Side-chain edits in a nanobody against the ATP synthase epsilon chain

The nanobody in this example covers a patch of beta strands and adjoining loops on the ATP synthase epsilon chain of Helicobacter pylori. Leucine, proline and aromatic side chains lie exposed there, alongside several acidic ones. Every structure and binding effect described here is a computer prediction, not a measurement.

Target sequence: MALLKISVVVPEGEVYTGEVKSVVLPGVEGEFGVLYGHSNMITLLQAGVVEIETENQKEHIAINWGYAEVTNERVDILADGAVFIKKGSDDRDDAISRAKKLLEDASSDRLAVSSVLAKIESL

Starting nanobody: QVQLQESGGGLVQAGGSLRLSCAASGRSFNINGMGWYRQAPGKEREFVATIVLERLTYYADSVKGRFTISRDNAKNTVYLQMNSLKPEDTAVYYCAAAEGLRNALGRRPEDVAYWGQGTQVTVSS

Here is the predicted structure of the unmutated complex.
């Protein structure tokens, strides 16, 4: 089984890098999934959560907005801001708080981000 | 295979404004970031600003709030609007372009794939 390479970078530095089974991206026209072998594209991302599936678990990266470049073997994300929320980590509650702030600051429209905030709170 | 040509440099008094342009020619399918570096006499070339694709911008702290980078895709041209200029902004300004989204911020010289020849900006007091 071929794994998809992923990189998430913000202007300040690297937020995440790894090899994963799948990625779900918060595209401006809706969430979409990426697996190994996906066709090439560059697309705009809206405020939301990047969901990655590793061999062991799902992990989440909140972003305020950015771009994704997808090729058949990798996804590169360059976001204005991002927070990695690692399941089971000692700093998970702090990461959730930072992610909520990032998403709230990304939009003045509370309804637009409310479902994403609820998802963040249930992680 | 990509050529970058800067224009718009010159002499300006402190507090003044200047607009630099960088026109890209040639072909590359993977230029995702374009921006500016500058080099003052006796100093190393330093990052100034970048625009990724059409929208994501990033600035060095020393110019934030005074400089604005923008892009005109129809003309394949990137602009640097420089306001509230100070004598310490005096330098040769270089257009820079990076290949791939991974390098697109172009924050280090080694991330840059193509350089322009430079345009002199001199700010007098």
């Amino acid at each position: 089984m071929a794994l998809l390479k992923i990189s998430v970078v913000v202007p300040e530095g690297e937020v995440y890098t790894g090899e994963v089974k799948s990625v779900v991206l918060p595209g401006v026209e809706g969430e979409f999934g990426v697996l190994y072998g996906h066709s090439n594209m560059i697309t705009l991302l809206q405020a939301g959560v990047v969901e990655i599936e590793t061999e062991n678990q799902k992990e989440h990266i909140a972003i305020n907005w950015g771009y994704a470049e997808v090729t058949n073997e990798r996804v590169d994300i360059l976001a204005d801001g991002a927070v990695f929320i690692k399941k089971g980590s000692d700093d998970r509650d702090d990461a959730i708080s930072r992610a909520k702030k990032l998403l709230e600051d990304a939009s003045s429209d509370r309804l637009a981000v409310s479902s994403v905030l609820a998802k963040i709170e249930s992680l | 295979q990509v050529q970058l040509q800067e224009s718009g440099g010159g002499l300006v008094q402190a507090g003044g404004s200047l607009r630099l342009s960088c026109a890209a020619s040639g072909r590359s399918f993977n230029i995702n970031g374009m921006g500016w570096y500058r080099q003052a006499p006796g100093k190393e070339r330093e990052f100034v600003a970048t625009i990724v694709l059409e929208r994501l911008t990033y600035y060095a702290d020393s110019v934030k709030g005074r400089f604005t980078i923008s892009r005109d895709n129809a003309k394949n041209t990137v602009y640097l609007q420089m306001n509230s200029l100070k004598p310490e902004d005096t330098a040769v300004y270089y257009c820079a372009a990076a290949e791939g989204l991974r390098n697109a911020l172009g924050r280090r010289p080694e991330d840059v794939a193509y350089w322009g020849q430079g345009t002199q900006v001199t700010v007098s007091s």

Residues are numbered sequentially along each chain, not by an antibody scheme. The binder reaches the target mainly through its CDR2 and CDR3 loops. Each mutant is compared with the parent sequence, meaning the best design so far.

The first mutant carries N32Y in CDR1, where Asn32 only grazes the target's Ile42 and Glu69. For binding, the edit is predicted to be beneficial. Tyr32 rests against both residues and hydrogen-bonds to Glu69, so its longer side chain probably fills a gap that asparagine leaves open. N32Y enters the parent sequence.

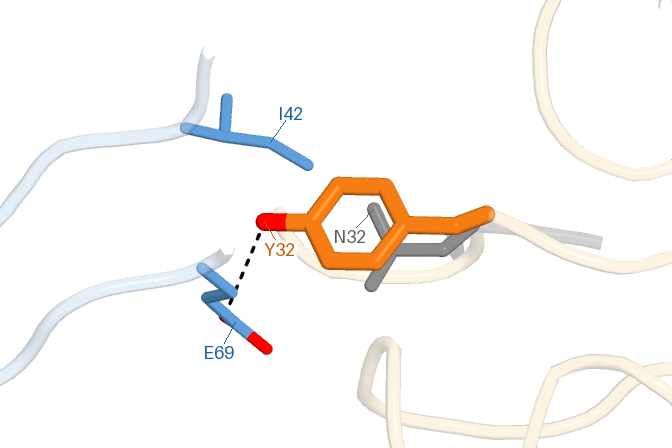
N32Y, with the old side chain in gray, the new one in orange, and target Ile42 and Glu69 in blue. In every panel, a dashed line is a polar contact in that particular model; only those that persist from model to model count as bonds in the text.

R102H replaces a CDR3 arginine that lies against target Asp76 and the similarly charged Arg74. With this edit, the modelled complex appears less stable than the parent's. His102 keeps Asp76 and hydrogen-bonds to target Ser7, but leaves Arg74. Relieving the charge repulsion is apparently not enough, and the edit is dropped.

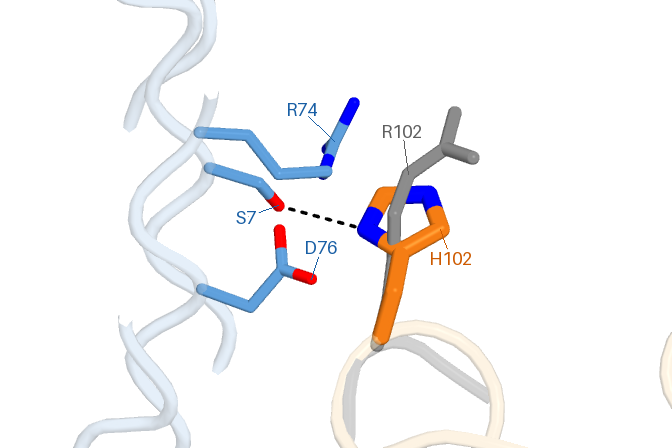
R102H near target Ser7, Arg74 and Asp76.

L56F and Y58F come together in CDR2, where Leu56 touches target Trp65 and Leu78, and Tyr58 touches target Pro11. With this pair, predicted binding goes up. Phe58 keeps Pro11, while Phe56 adds Pro11, Ala79 and Asp80 to the leucine's contacts. Broader nonpolar coverage is a plausible cause, although the two edits are not separated here. Both are carried forward.

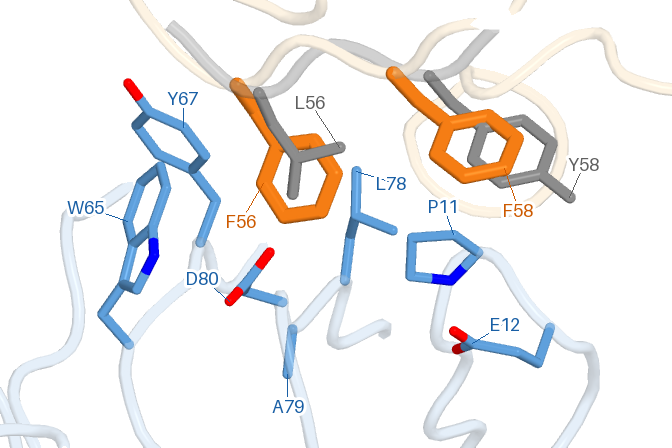
L56F and Y58F among target Pro11, Trp65, Leu78, Ala79 and Asp80.

The next mutant combines L53F with F58Y. In CDR2, Leu53 now sits against target Ile42 and Tyr67, and Phe58 against Pro11. On this prediction, the edits would make binding no different. Both new side chains keep the same partners, suggesting that the extra bulk finds little more to cover. The parent sequence stands.

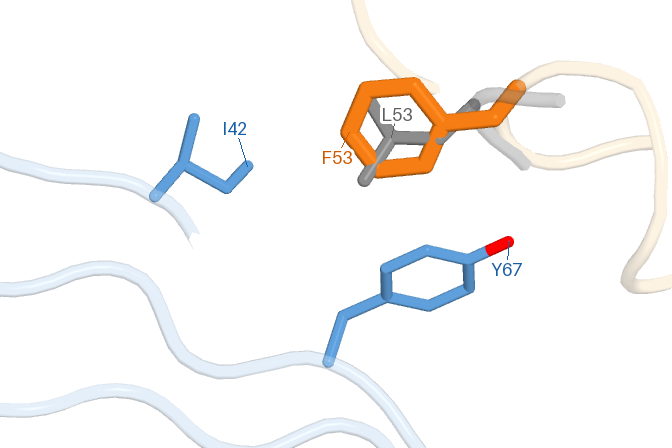
L53F beside target Ile42 and Tyr67.

G100T adds a side chain to a CDR3 glycine that scarcely meets target Glu69. This mutant is computed to perform far worse than the parent sequence. Thr100 makes little contact itself, while the binder's Tyr32 loses Glu69 and its Leu53 loses target Ile42. A branched residue here probably displaces the neighboring loops, and glycine stays.

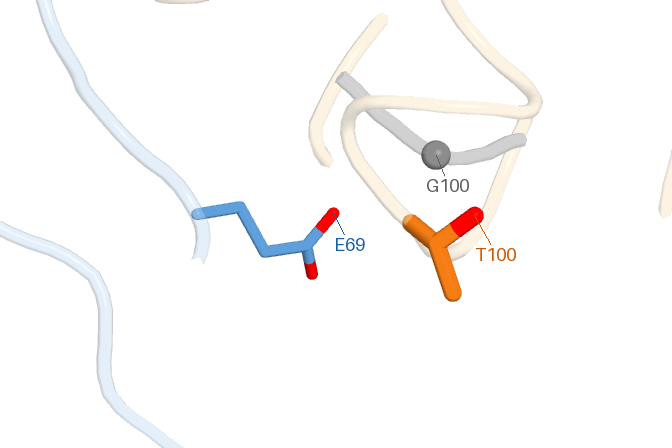
G100T beside target Glu69.

F56N replaces the ring that spans target Pro11, Trp65, Leu78, Ala79 and Asp80. If the binder undergoes this edit, its complex is expected to form far less readily. Asn56 keeps Trp65 and hydrogen-bonds to target Tyr67, but gives up the rest. A small polar amide seems a poor cover for this largely nonpolar patch, so Phe56 remains.

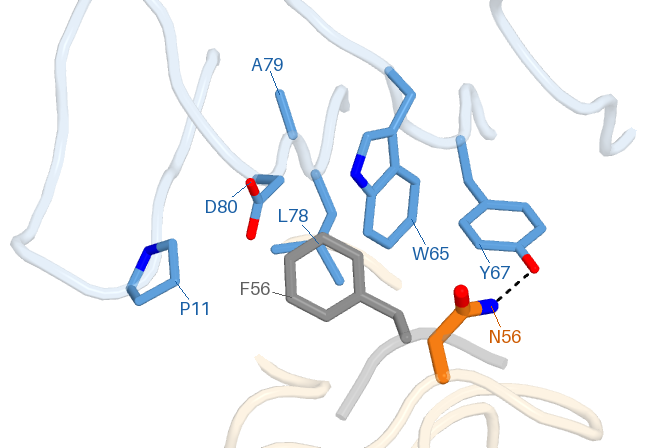
F56N among target Pro11, Trp65, Tyr67, Leu78, Ala79 and Asp80.

G100R returns to the binder glycine at the edge of target Glu69. The edit is predicted to be very harmful to binding. Arg100 forms a salt bridge with Glu69, yet binder Leu101 loses target Tyr67 and Ala68, and Leu53 again loses Ile42. As with threonine, accommodating a side chain appears to disturb nearby packing, even when the charges match. Glycine is retained.

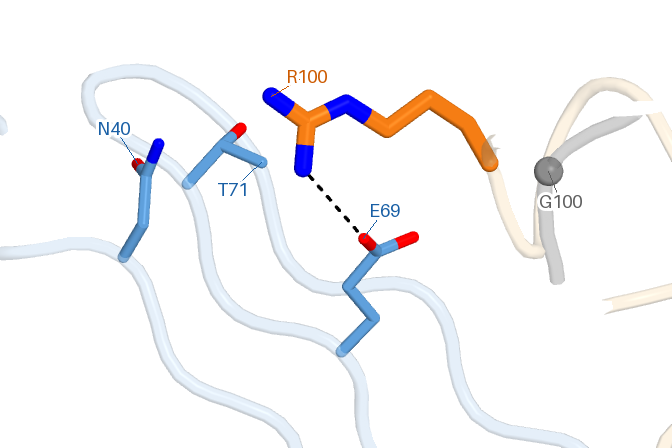
G100R near target Asn40, Glu69 and Thr71.

E54I and L101N alter two loops at once. Glu54 in CDR2 brushes target Tyr67, while Leu101 in CDR3 nestles among target Tyr67, Ala68, Glu69, Asp76 and Leu78, with a backbone hydrogen bond to Glu69. Carrying both edits, the modelled complex appears far less stable than the parent's. No reliable binding geometry emerges, and the pair is discarded. Making the well-packed leucine polar is the likelier cause, but E54I may contribute.

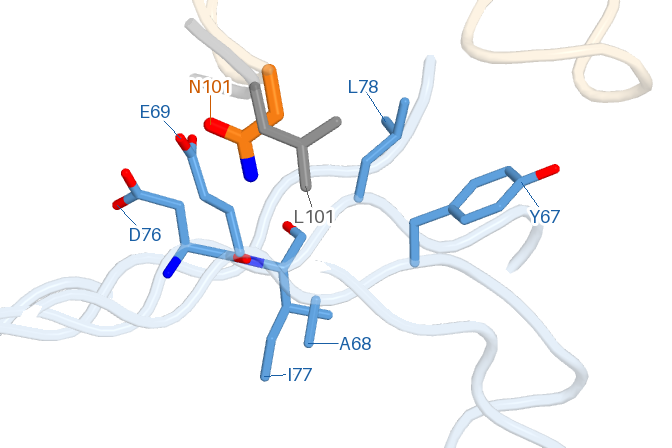
L101N, overlaid on the parent's pose, among target Tyr67, Ala68, Glu69, Asp76 and Leu78.

R55K changes a CDR2 arginine that leans on target Trp65. Predicted binding stays about where it was. Lys55 makes the same contact, suggesting that either long, positively charged side chain can lie along the ring. The parent sequence keeps arginine.

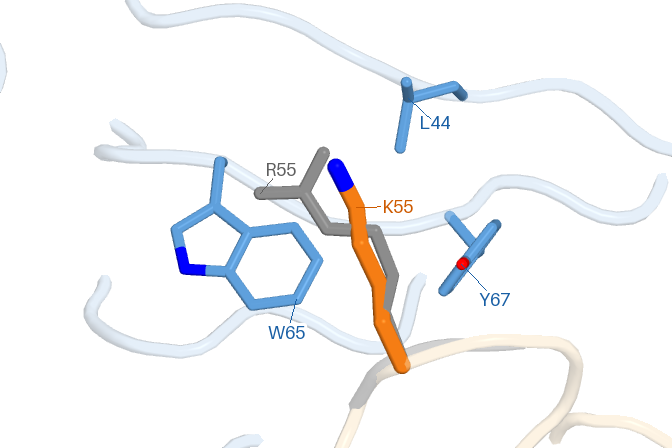
R55K near target Leu44, Trp65 and Tyr67.

F58Y is next paired with R102Y. The binder's Phe58 touches target Pro11, and its Arg102 lies against target Arg74 and Asp76. On this prediction, the pair would make binding stronger. Tyr58 keeps Pro11, while Tyr102 settles on target Ser7 and Val9 and hydrogen-bonds to Glu14. Tyrosine may both remove the repulsion and reach surface that histidine does not, though neither edit is tested alone. Both join the parent sequence.

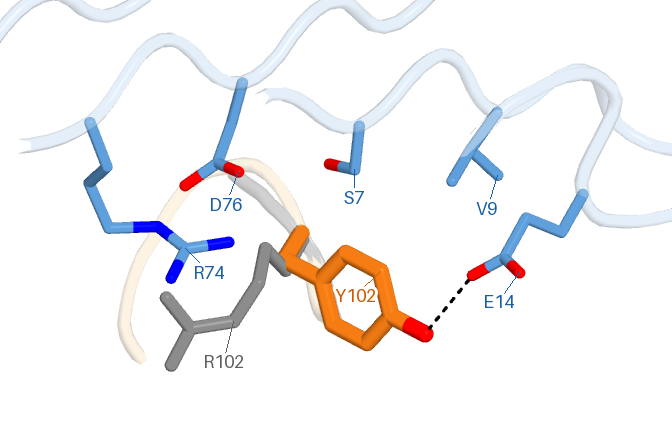
R102Y among target Ser7, Val9, Glu14, Arg74 and Asp76.

Y32R and L53P replace two binder residues that share target Ile42. Tyr32 also hydrogen-bonds to target Glu69, and Leu53 touches target Tyr67. The mutant is predicted to perform far worse than the parent sequence and is set aside. It cannot be placed on the target with confidence. Loss of the aromatic ring, a proline constraint on the CDR2 backbone, or both could be responsible.

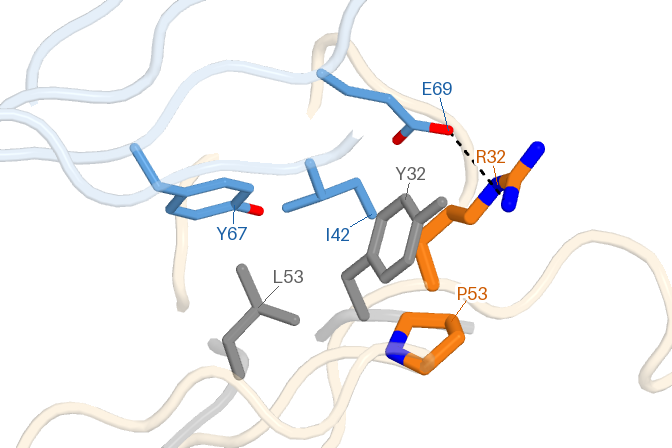
Y32R and L53P near target Ile42, Tyr67 and Glu69.

V52M lengthens a CDR2 residue that touches target Leu78. With this edit, the complex is expected to form far less readily. There is no dependable model of the new contacts, but since methionine is also nonpolar, a lack of room is a reasonable guess. Val52 stays.

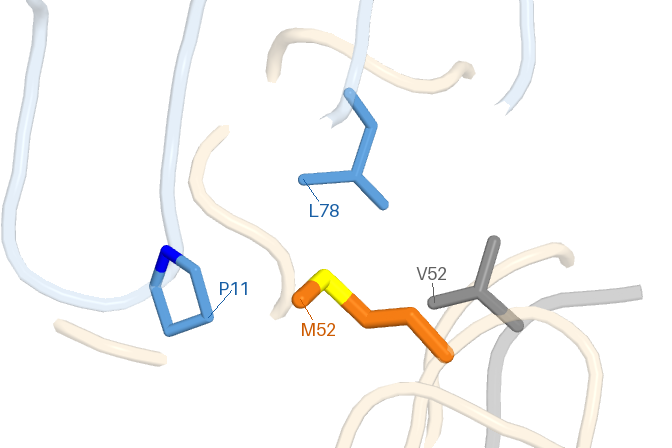
V52M near target Pro11 and Leu78.

F56L comes with Y102P. Binder Phe56 now covers target Pro11, Trp65, Tyr67 and Leu78 through Asp80, while Tyr102 engages target Ser7, Val9 and Glu14. For predicted binding, the pair is very harmful. Leu56 retains only Trp65, Leu78 and Asp80, Pro102 touches only target Asp76, and binder Leu101 loses its backbone hydrogen bond to Glu69. Reduced coverage and a distorted CDR3 may both matter, and neither edit is kept.

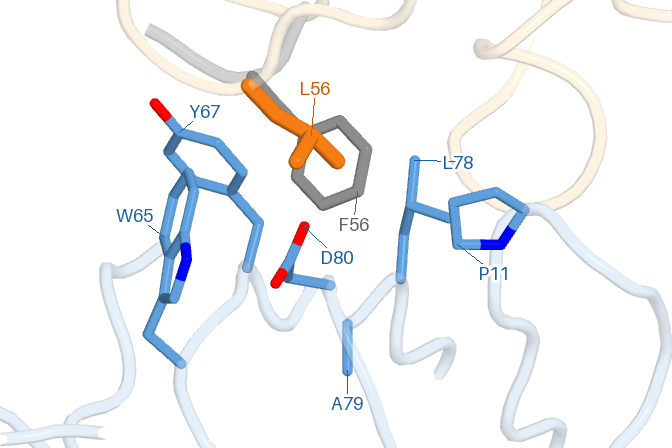
F56L among target Pro11, Trp65, Tyr67, Leu78, Ala79 and Asp80.

F56M exchanges the same binder ring, lying over target Trp65, Leu78 and their neighbors, for a flexible chain. The modelled complex appears about as stable as the parent's. Met56 covers Trp65, Tyr67, Leu78 and Ala79. Binder Tyr58 gains a hydrogen bond to target Asp80, while binder Arg107 loses one to the backbone of target Pro11. Nonpolar reach thus seems to matter more than aromaticity. The parent sequence is unchanged.

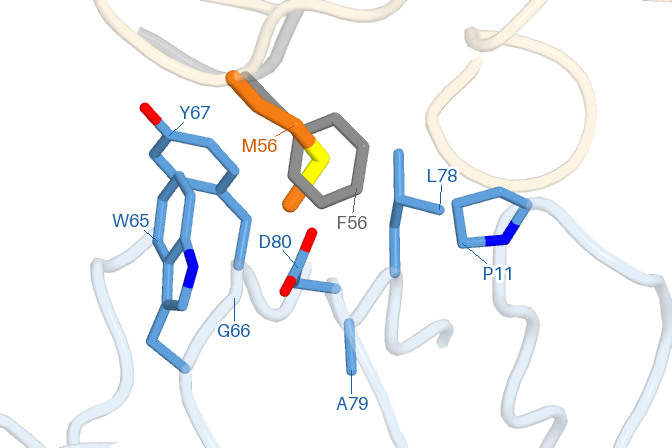
F56M among target Pro11, Trp65, Tyr67, Leu78, Ala79 and Asp80.

L101F and L105N change two CDR3 leucines. Leu101 sits between the target strands bearing Tyr67 and Leu78, and Leu105 touches target Pro11 and Leu78. Predicted binding goes down sharply, and the pair is rejected. With no trustworthy structure for the complex, crowding by phenylalanine cannot be distinguished from the loss of nonpolar contact at position 105.

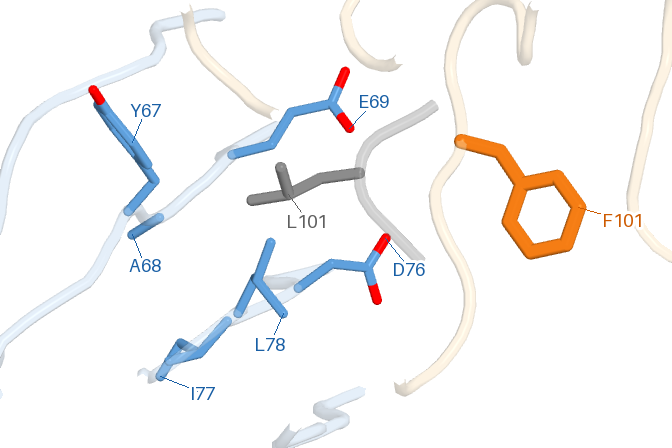
L101F, overlaid on the parent's pose, among target Tyr67, Ala68, Glu69, Asp76 and Leu78.

V52K and F56V alter the binder valine on target Leu78 and the ring that covers the surrounding patch. On this prediction, the edits would make binding much weaker, and neither is adopted. The mutant's position on the target is uncertain. Lysine may force a long, charged chain into a tight nonpolar site, while valine may be too short to replace phenylalanine.

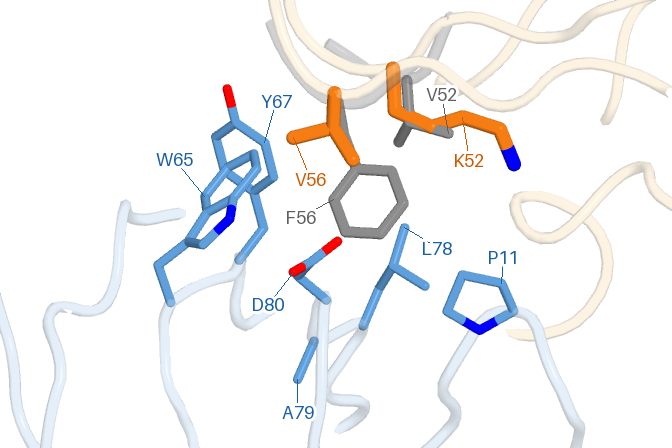
V52K and F56V, overlaid on the parent's pose, near target Pro11, Trp65, Tyr67 and Leu78.

The best design in the series carries N32Y, L56F and R102Y, with position 58 back at its starting tyrosine. Its predicted binding is far better than that of the starting nanobody, and its interface is modelled with confidence.

Final nanobody: QVQLQESGGGLVQAGGSLRLSCAASGRSFNIYGMGWYRQAPGKEREFVATIVLERFTYYADSVKGRFTISRDNAKNTVYLQMNSLKPEDTAVYYCAAAEGLYNALGRRPEDVAYWGQGTQVTVSS

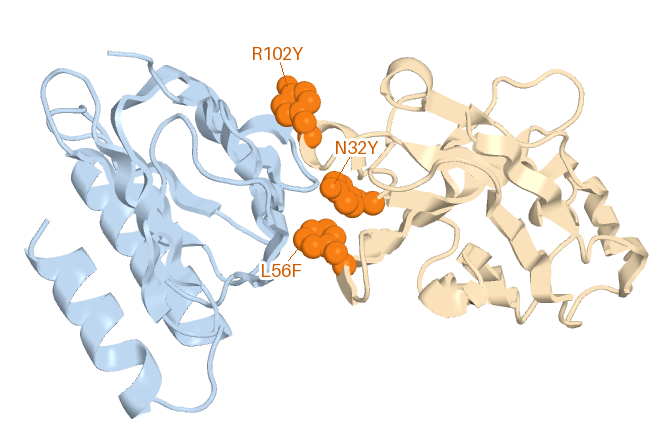
The final complex, with the target in pale blue, the binder in pale orange, and side chains that differ from the start as orange spheres.

The predictions favor a binder that covers the target's Pro11, Trp65, Tyr67 and Leu78 with well-fitted nonpolar side chains. In this nanobody, that means a compact valine at 52, phenylalanine or methionine at 56, and probably leucines at 101 and 105. Around this core, the favored design has tyrosines at 32 and 102, which combine packing with hydrogen bonds to target Glu69 and Glu14, respectively. The binder appears to tolerate leucine or phenylalanine at 53, arginine or lysine at 55, and phenylalanine or tyrosine at 58.

The predictions argue against replacing the binder's Gly100, lengthening its Val52 or putting a small polar residue at 56. Less directly, since the evidence comes from paired edits, they also discourage prolines at 53 and 102 and polar replacements for the CDR3 leucines. On this surface, a new hydrogen bond or salt bridge is not expected to make up for lost packing.